The target is a ribose-phosphate pyrophosphokinase family protein.

Target sequence: MIKYKIEDMTTNVTVTTRKGGEVNVDINVGSQLPYLRHGMQVLVMAHLNTPEMQVALSHVMDALRYQFPGANFVLEMDYVPYGRQDRRCNAGEALGIKVFGAYINAMDFDAVMISDPHSDVTGACIERVEIIDQVDIFGKVHNFGAGWYIVAPDMGAKKKAEKFARETCAFGVITCYKERDMHTGEITSQGIIGAENVPKGAKLFVLDDICDGGRTFVGVRELLEQLEPETVELAVTHGIFSYGTHVVAKVFDRVYTTASWNPELKSEGNIEVVPL

Starting minibinder: MSSFFRRLAPFYLYRLERIARRSGSSDARRLLEKKYSGSPIARLAIRRFGSLDAFLRFAERLLEN

Predicted complex (target, then binder):
Amino acid sequence: MIKYKIEDMTTNVTVTTRKGGEVNVDINVGSQLPYLRHGMQVLVMAHLNTPEMQVALSHVMDALRYQFPGANFVLEMDYVPYGRQDRRCNAGEALGIKVFGAYINAMDFDAVMISDPHSDVTGACIERVEIIDQVDIFGKVHNFGAGWYIVAPDMGAKKKAEKFARETCAFGVITCYKERDMHTGEITSQGIIGAENVPKGAKLFVLDDICDGGRTFVGVRELLEQLEPETVELAVTHGIFSYGTHVVAKVFDRVYTTASWNPELKSEGNIEVVPL
Amino acid sequence: MSSFFRRLAPFYLYRLERIARRSGSSDARRLLEKKYSGSPIARLAIRRFGSLDAFLRFAERLLEN
């Protein structure tokens, strides 16, 4: 989905793909648009969750710049595709975030708004980036100073969890870990760093950027049971939910997410979609 | 008035609130400006409103209504 907003008017872009694979866009300008003054501000809102939408964005920008020469353009992307492709694991692999960042930078936005990027590499690859972080998104869902501990699901999530806890005045941070044998895939050790500081009956808030299949979070929830918590909640900024929302919904007391990846995602049951 | 300033206003006010909680209300606006005045959106806000503080005052009026 791509749309643009000028002042209080929101216009949906029409994106079609011809049978031959060519993307075609129409920005749906009205007859009154030629009267818009120079130096105006245009917000482009794009969910770049498919290659079709990624290609379409550049076509949209060509059409917008033709109709509104001299305007300032701000992209609201929120979810950044390829954020997890931020290193070369094998010799033949592309550094996908670098390729994507170069593509975005060629469109020459005056600012690019993204939410909770996977790593510092994402922000480094995009020019004129404005980051909306996890605290901006989830910091108001509870009074975290009232008995909440922030849980990093793995060592890689620890830094963000510490920032969240500090800025929300949560009681502390605990960090889950699993170690596996690289040949068998079997768990050789697992545990919770900081568990000794968490009383029985604590409220636990598991925090991460992306939920894809969700199986990792099921394992984290099982591990946290040893703490005999009052409640265990999950917050993930980018809900891909490739195996369905039920994977995490049935094991957590509540799941917070956003519509950053799926603009049609709606709150249902114990899933709460937080507005961006 | 530009839509993306309306879009960002609540986030900047919440950032201000968090800074005030940690550092005291009298320093909060100065510390916010120190942290964010170089951001792409803050530069656009300064151009549109005259200062980041003027943008924050716009944001406050928006949320009152």

All structures here are computer models, and all binding outcomes are predictions drawn from them, not measurements.

## Mutant 1

Q: The binder's Arg21 goes to Gly and Arg22 to Ala. Both lie in its first helix, Arg21 grazing target Glu167 and Cys169, Arg22 grazing Arg166 and Glu167. What is the predicted effect on binding?

A: Decline, and a large one. No reliable complex emerges, so the starting design remains the baseline. Such light contacts hardly explain this, though glycine may destabilize the helix.

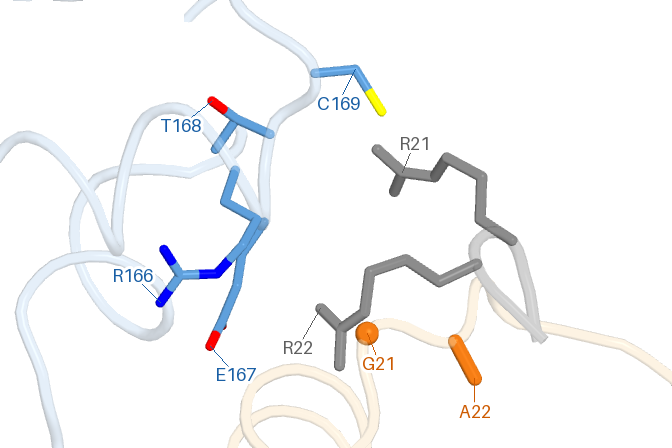
Arg21 to Gly and Arg22 to Ala, overlaid on the earlier pose near target Arg166, Glu167 and Cys169, with old side chains gray, new ones orange and target residues blue. Only one of the repeated predictions is pictured each time, with dashes for its possible hydrogen bonds; only those that persist from model to model count as bonds in the text.

## Mutant 2

Q: In the binder's first helix, Ser3 goes to Ala and Phe11 to Leu. Ser3 rests against target Lys5, and Phe11 against Ile132, Asp136 and Leu276. Would this mutant bind less well than the baseline?

A: No, it is predicted to bind better and becomes the baseline. Ala3 keeps the Lys5 contact and adds a backbone hydrogen bond with target Glu7, while Leu11 retains only Asp136. Alanine may steady the helix's start, but neither substitution is tested alone.

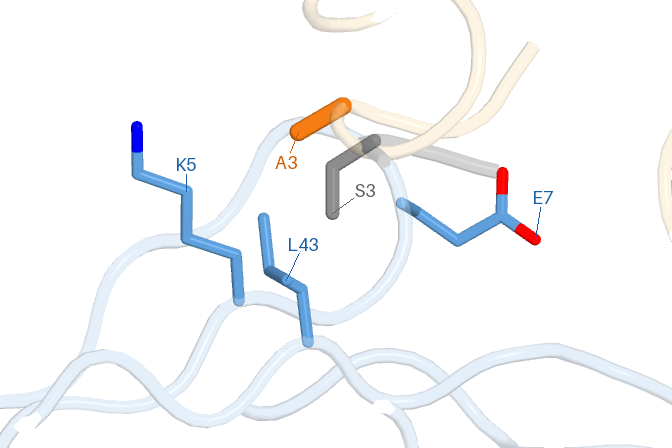
Ser3 to Ala, with target Lys5, Glu7 and Leu43.

## Mutant 3

Q: Binder Arg18 goes to Ile and Arg22 to Asp. Arg18 hydrogen-bonds to target Val135's backbone and forms a salt bridge with Asp136; Arg22 sits against the like-charged Arg166. Is binding predicted to strengthen or weaken?

A: To weaken, so the baseline stands. Ile18 touches target Val135 and Glu167 but cannot pair with acids, and Asp22 finds no lasting partner. Losing the salt bridge probably outweighs any relief from repulsion.

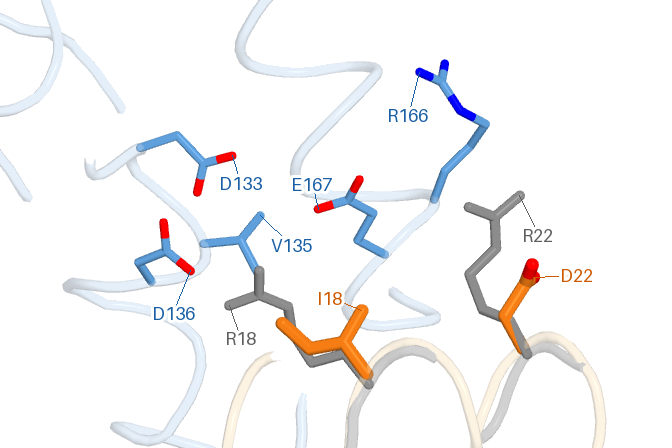
Arg18 to Ile and Arg22 to Asp, with target Val135, Asp136, Arg166 and Glu167.

## Mutant 4

Q: At the binder's N-terminus, Ser2 goes to Asp and Phe4 to Leu. Ser2 brushes target Glu7, while Phe4 lies on the strand residues Gln41 and Val74. How does this mutant stack up against the baseline?

A: Ahead in predicted binding, making it the new baseline. Asp2 meets Gln41 and Leu4 keeps both contacts. Binder Arg7 and Leu8 now reach target Leu43 and Met113, respectively, suggesting that the helix settles more snugly.

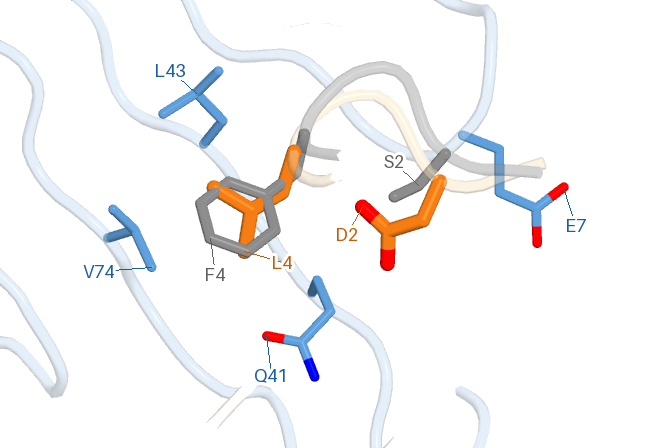
Ser2 to Asp and Phe4 to Leu, with target Glu7, Gln41, Leu43 and Val74.

## Mutant 5

Q: Binder Tyr14 and Ile41 both go to Trp. Tyr14 covers target Asp136, Gly139 and Lys140; Ile41, in the third helix, sits on Ala111, Met113 and Glu130. Is binding enhanced?

A: No, predicted binding is greatly diminished, and the baseline stays. Both tryptophans add contacts, but binder Ala3 loses its hydrogen bond and Leu4 leaves target Gln41 and Val74. The extra bulk may pry the N-terminal end away.

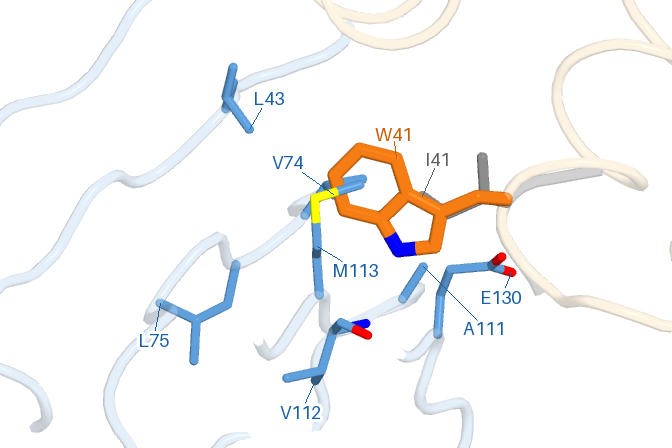
Ile41 to Trp, with target Val74, Ala111, Met113 and Glu130.

## Mutant 6

Q: Binder Leu4 goes to Thr and Tyr14 to Glu. Leu4 touches target Gln41 and Val74, and Tyr14 spans Asp136, Gly139 and Lys140. What verdict describes the predicted effect on binding?

A: Decline. The baseline is kept. Thr4 holds only Val74, and Glu14 gains a salt bridge with Lys140 but abandons its other partners. An exposed charge pair seems poor compensation for the lost packing.

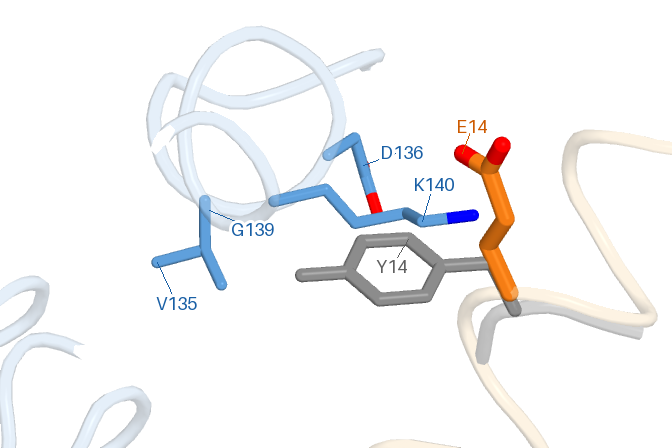
Tyr14 to Glu, with target Val135, Asp136, Gly139 and Lys140.

## Mutant 7

Q: In the binder's opening loop, Met1 goes to Pro and Asp2 to Gly. Met1 skims target Glu7 and Asp8, and Asp2 leans on Gln41. Would this mutant bind less well?

A: Yes, less well by prediction, and it is dropped. Pro1 makes no stable contact, Gly2 merely brushes Glu7, and binder Arg7 leaves target Leu43. Without aspartate, which often caps helices, this end may loosen.

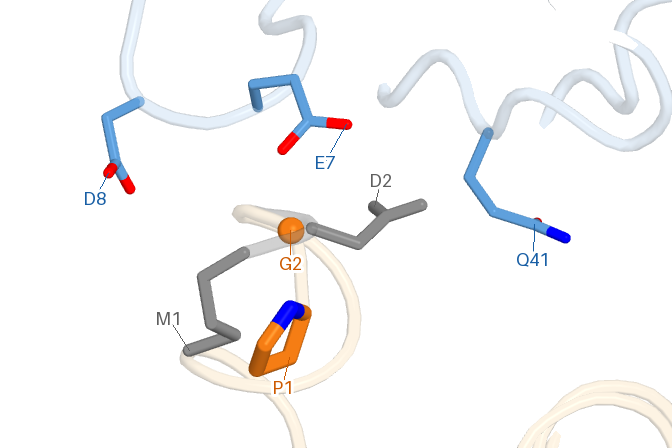
Met1 to Pro and Asp2 to Gly, with target Glu7, Asp8 and Gln41.

## Mutant 8

Q: Binder Met1 goes to Val and Arg48 to His. Met1 lightly touches target Glu7 and Asp8; Arg48, in the third helix, has no regular target partner. Is binding predicted to strengthen or weaken?

A: To strengthen, and this becomes the baseline. Val1 makes the same faint contacts and His48 stays out of the interface. Binder Ile41 now reaches target Val74, but the contacts leave the gain largely unexplained.

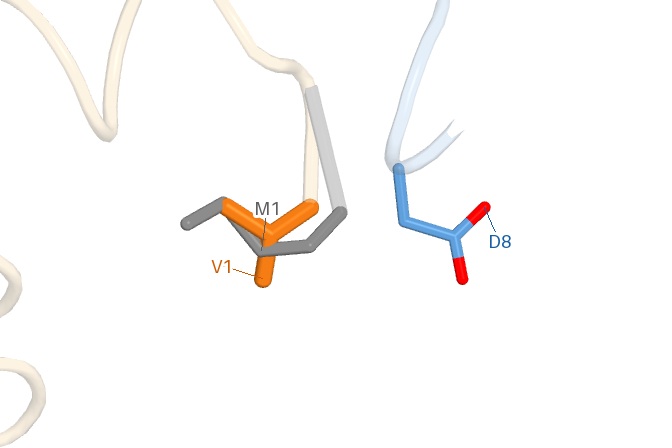
Met1 to Val, with target Asp8.

## Mutant 9

Q: Binder Tyr12 goes to Gln and Leu44 to Met. Tyr12 hydrogen-bonds to target Glu130, and Leu44 rests on Asn72. How does this mutant compare with the baseline?

A: Far behind in predicted binding, with no dependable docking position, so it is discarded. The shorter glutamine may miss Glu130, or either substitution may disturb the binder's own packing.

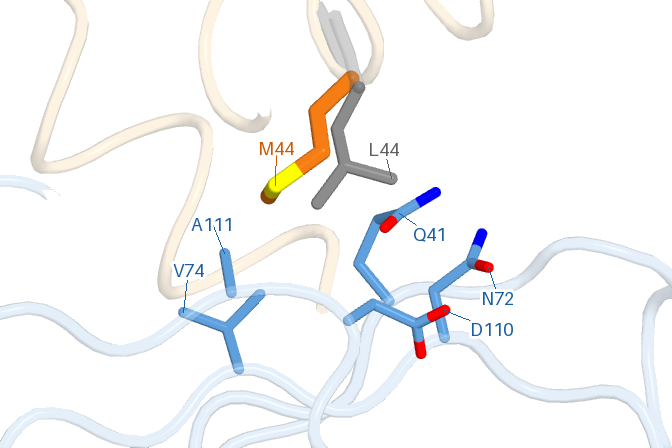
Leu44 to Met, overlaid on the earlier pose near target Asn72, Val74 and Ala111.

## Mutant 10

Q: Binder Ala3 goes to Tyr and Arg18 to Asn. Ala3 contacts target Lys5 and Glu7; Arg18 lies on Val135 and forms salt bridges with Asp136 and Glu167. Is binding enhanced?

A: No, predicted binding is diminished, and the baseline holds. Tyr3 adds a hydrogen bond to Lys5 and contact with Leu43, but Asn18 only grazes Val135. As with isoleucine, removing this arginine's charge is the likely cost.

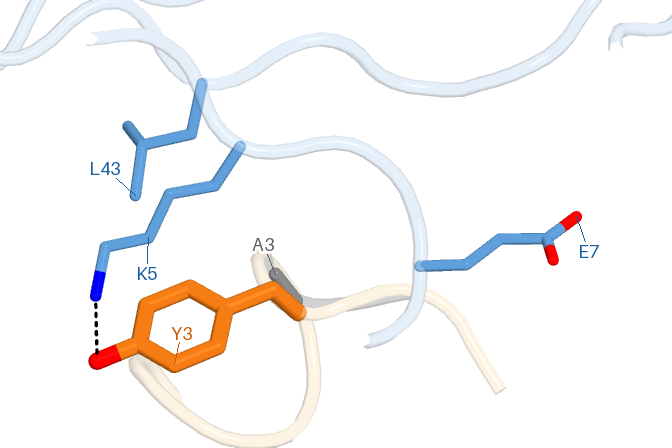
Ala3 to Tyr, with target Lys5, Glu7 and Leu43.

## Mutant 11

Q: Binder Leu8 and Ser39 both go to Ala. Leu8 touches target Met113, and Ser39, in a loop, hydrogen-bonds to Glu130. What change in binding is predicted?

A: None, essentially, so the baseline is retained. Both interactions disappear, but binder Tyr12 and Pro40 now press against Glu130, which may compensate.

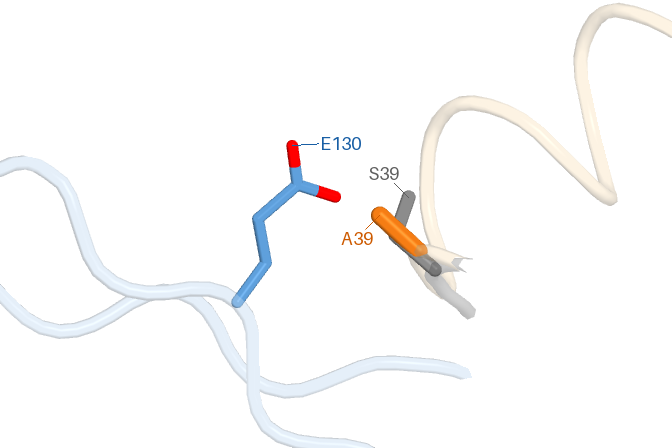
Ser39 to Ala, with target Glu130.

## Mutant 12

Q: Binder Phe5 and Tyr14 both go to Leu. Phe5 touches target Gln41; Tyr14 lies over Asp136, Gly139 and Lys140, hydrogen-bonding to the backbone of the last two. Would this mutant bind less well?

A: Yes, it is expected to bind far less well and is set aside. Neither leucine keeps a lasting target contact. Leucine lacks tyrosine's reach and hydroxyl, although losing Phe5 may matter too.

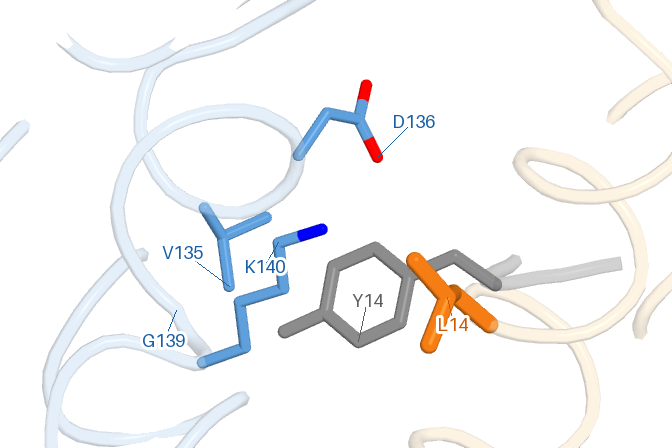
Tyr14 to Leu, with target Val135, Asp136, Gly139 and Lys140.

## Mutant 13

Q: Binder Arg15 goes to Ala and Ile41 to His. Arg15 forms salt bridges with target Glu130 and Asp136 and hydrogen-bonds to Ile131's backbone. Ile41 nestles among Val74, Ala111, Met113 and Glu130. Is binding predicted to strengthen or weaken?

A: To weaken sharply, with no credible complex, so the baseline remains. Alanine cannot bridge the acids, and a polar ring probably suits the largely hydrophobic patch poorly. Either could be responsible.

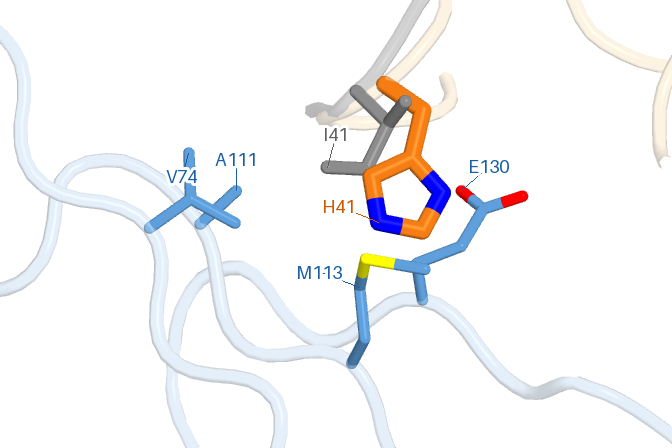
Ile41 to His, overlaid on the earlier pose near target Val74, Ala111, Met113 and Glu130.

## Mutant 14

Q: Binder Leu11 goes to Phe and Tyr36 to Asp. Leu11 contacts target Ile132 and Asp136, while Tyr36, in the second helix, skims Glu130. Where does this mutant stand against the baseline?

A: Far behind in predicted binding, without a trustworthy pose, and it is not kept. The starting design docks with Phe11, so suspicion leans toward Asp36, which might repel Glu130 or unsettle the fold.

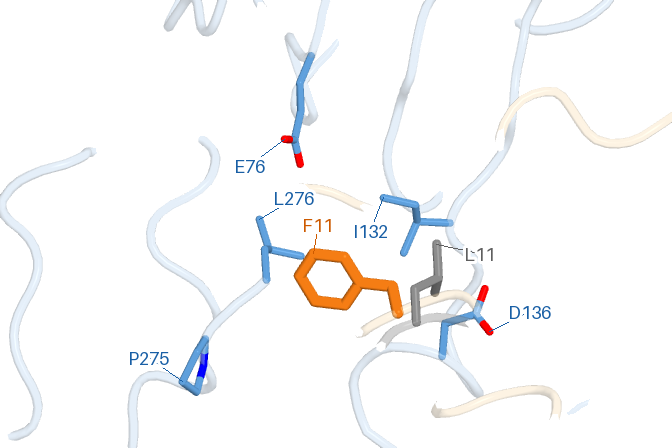
Leu11 to Phe, with target Ile132, Asp136 and Leu276.

## What this target wants

The best design is mutant 8, predicted to bind far better than the start. It carries Met1 to Val, Ser2 to Asp, Ser3 to Ala, Phe4 to Leu, Phe11 to Leu and Arg48 to His.

Final sequence: VDALFRRLAPLYLYRLERIARRSGSSDARRLLEKKYSGSPIARLAIRHFGSLDAFLRFAERLLEN

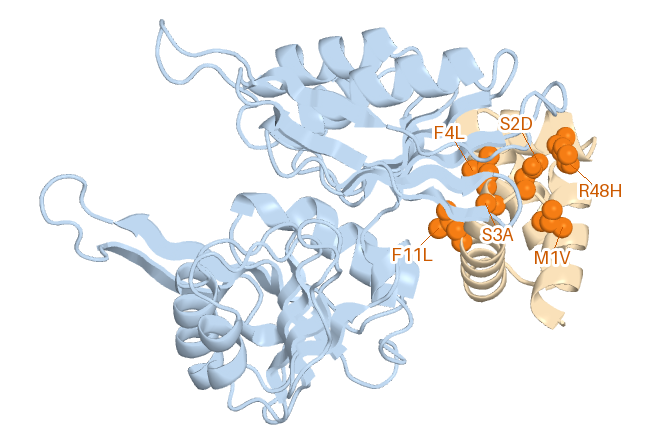
The final complex, with the target pale blue, the binder pale orange and side chains that differ from the start as orange spheres.

Because substitutions come in pairs, lessons about single positions are inferences. The predictions favor binder arginines at 15 and 18, facing target Glu130, Asp136 and Glu167. They favor tyrosines at binder positions 12 and 14, bonding to target Glu130 and the Gly139–Lys140 backbone, respectively. Medium-sized hydrophobic side chains suit the packing sites: binder Leu4 on target Val74, Leu11 on Ile132, and Ile41 on Ala111 and Met113. At the binder's N-terminus, Asp2 and Ala3 accompany gains, while Leu8 and Ser39 appear replaceable.

The predictions disfavor removing those arginines or tyrosines, placing large or polar rings at binder position 41, and introducing glycine at 2 or 21 or aspartate at 36. Added contacts at one site tend not to pay when an anchor is lost elsewhere.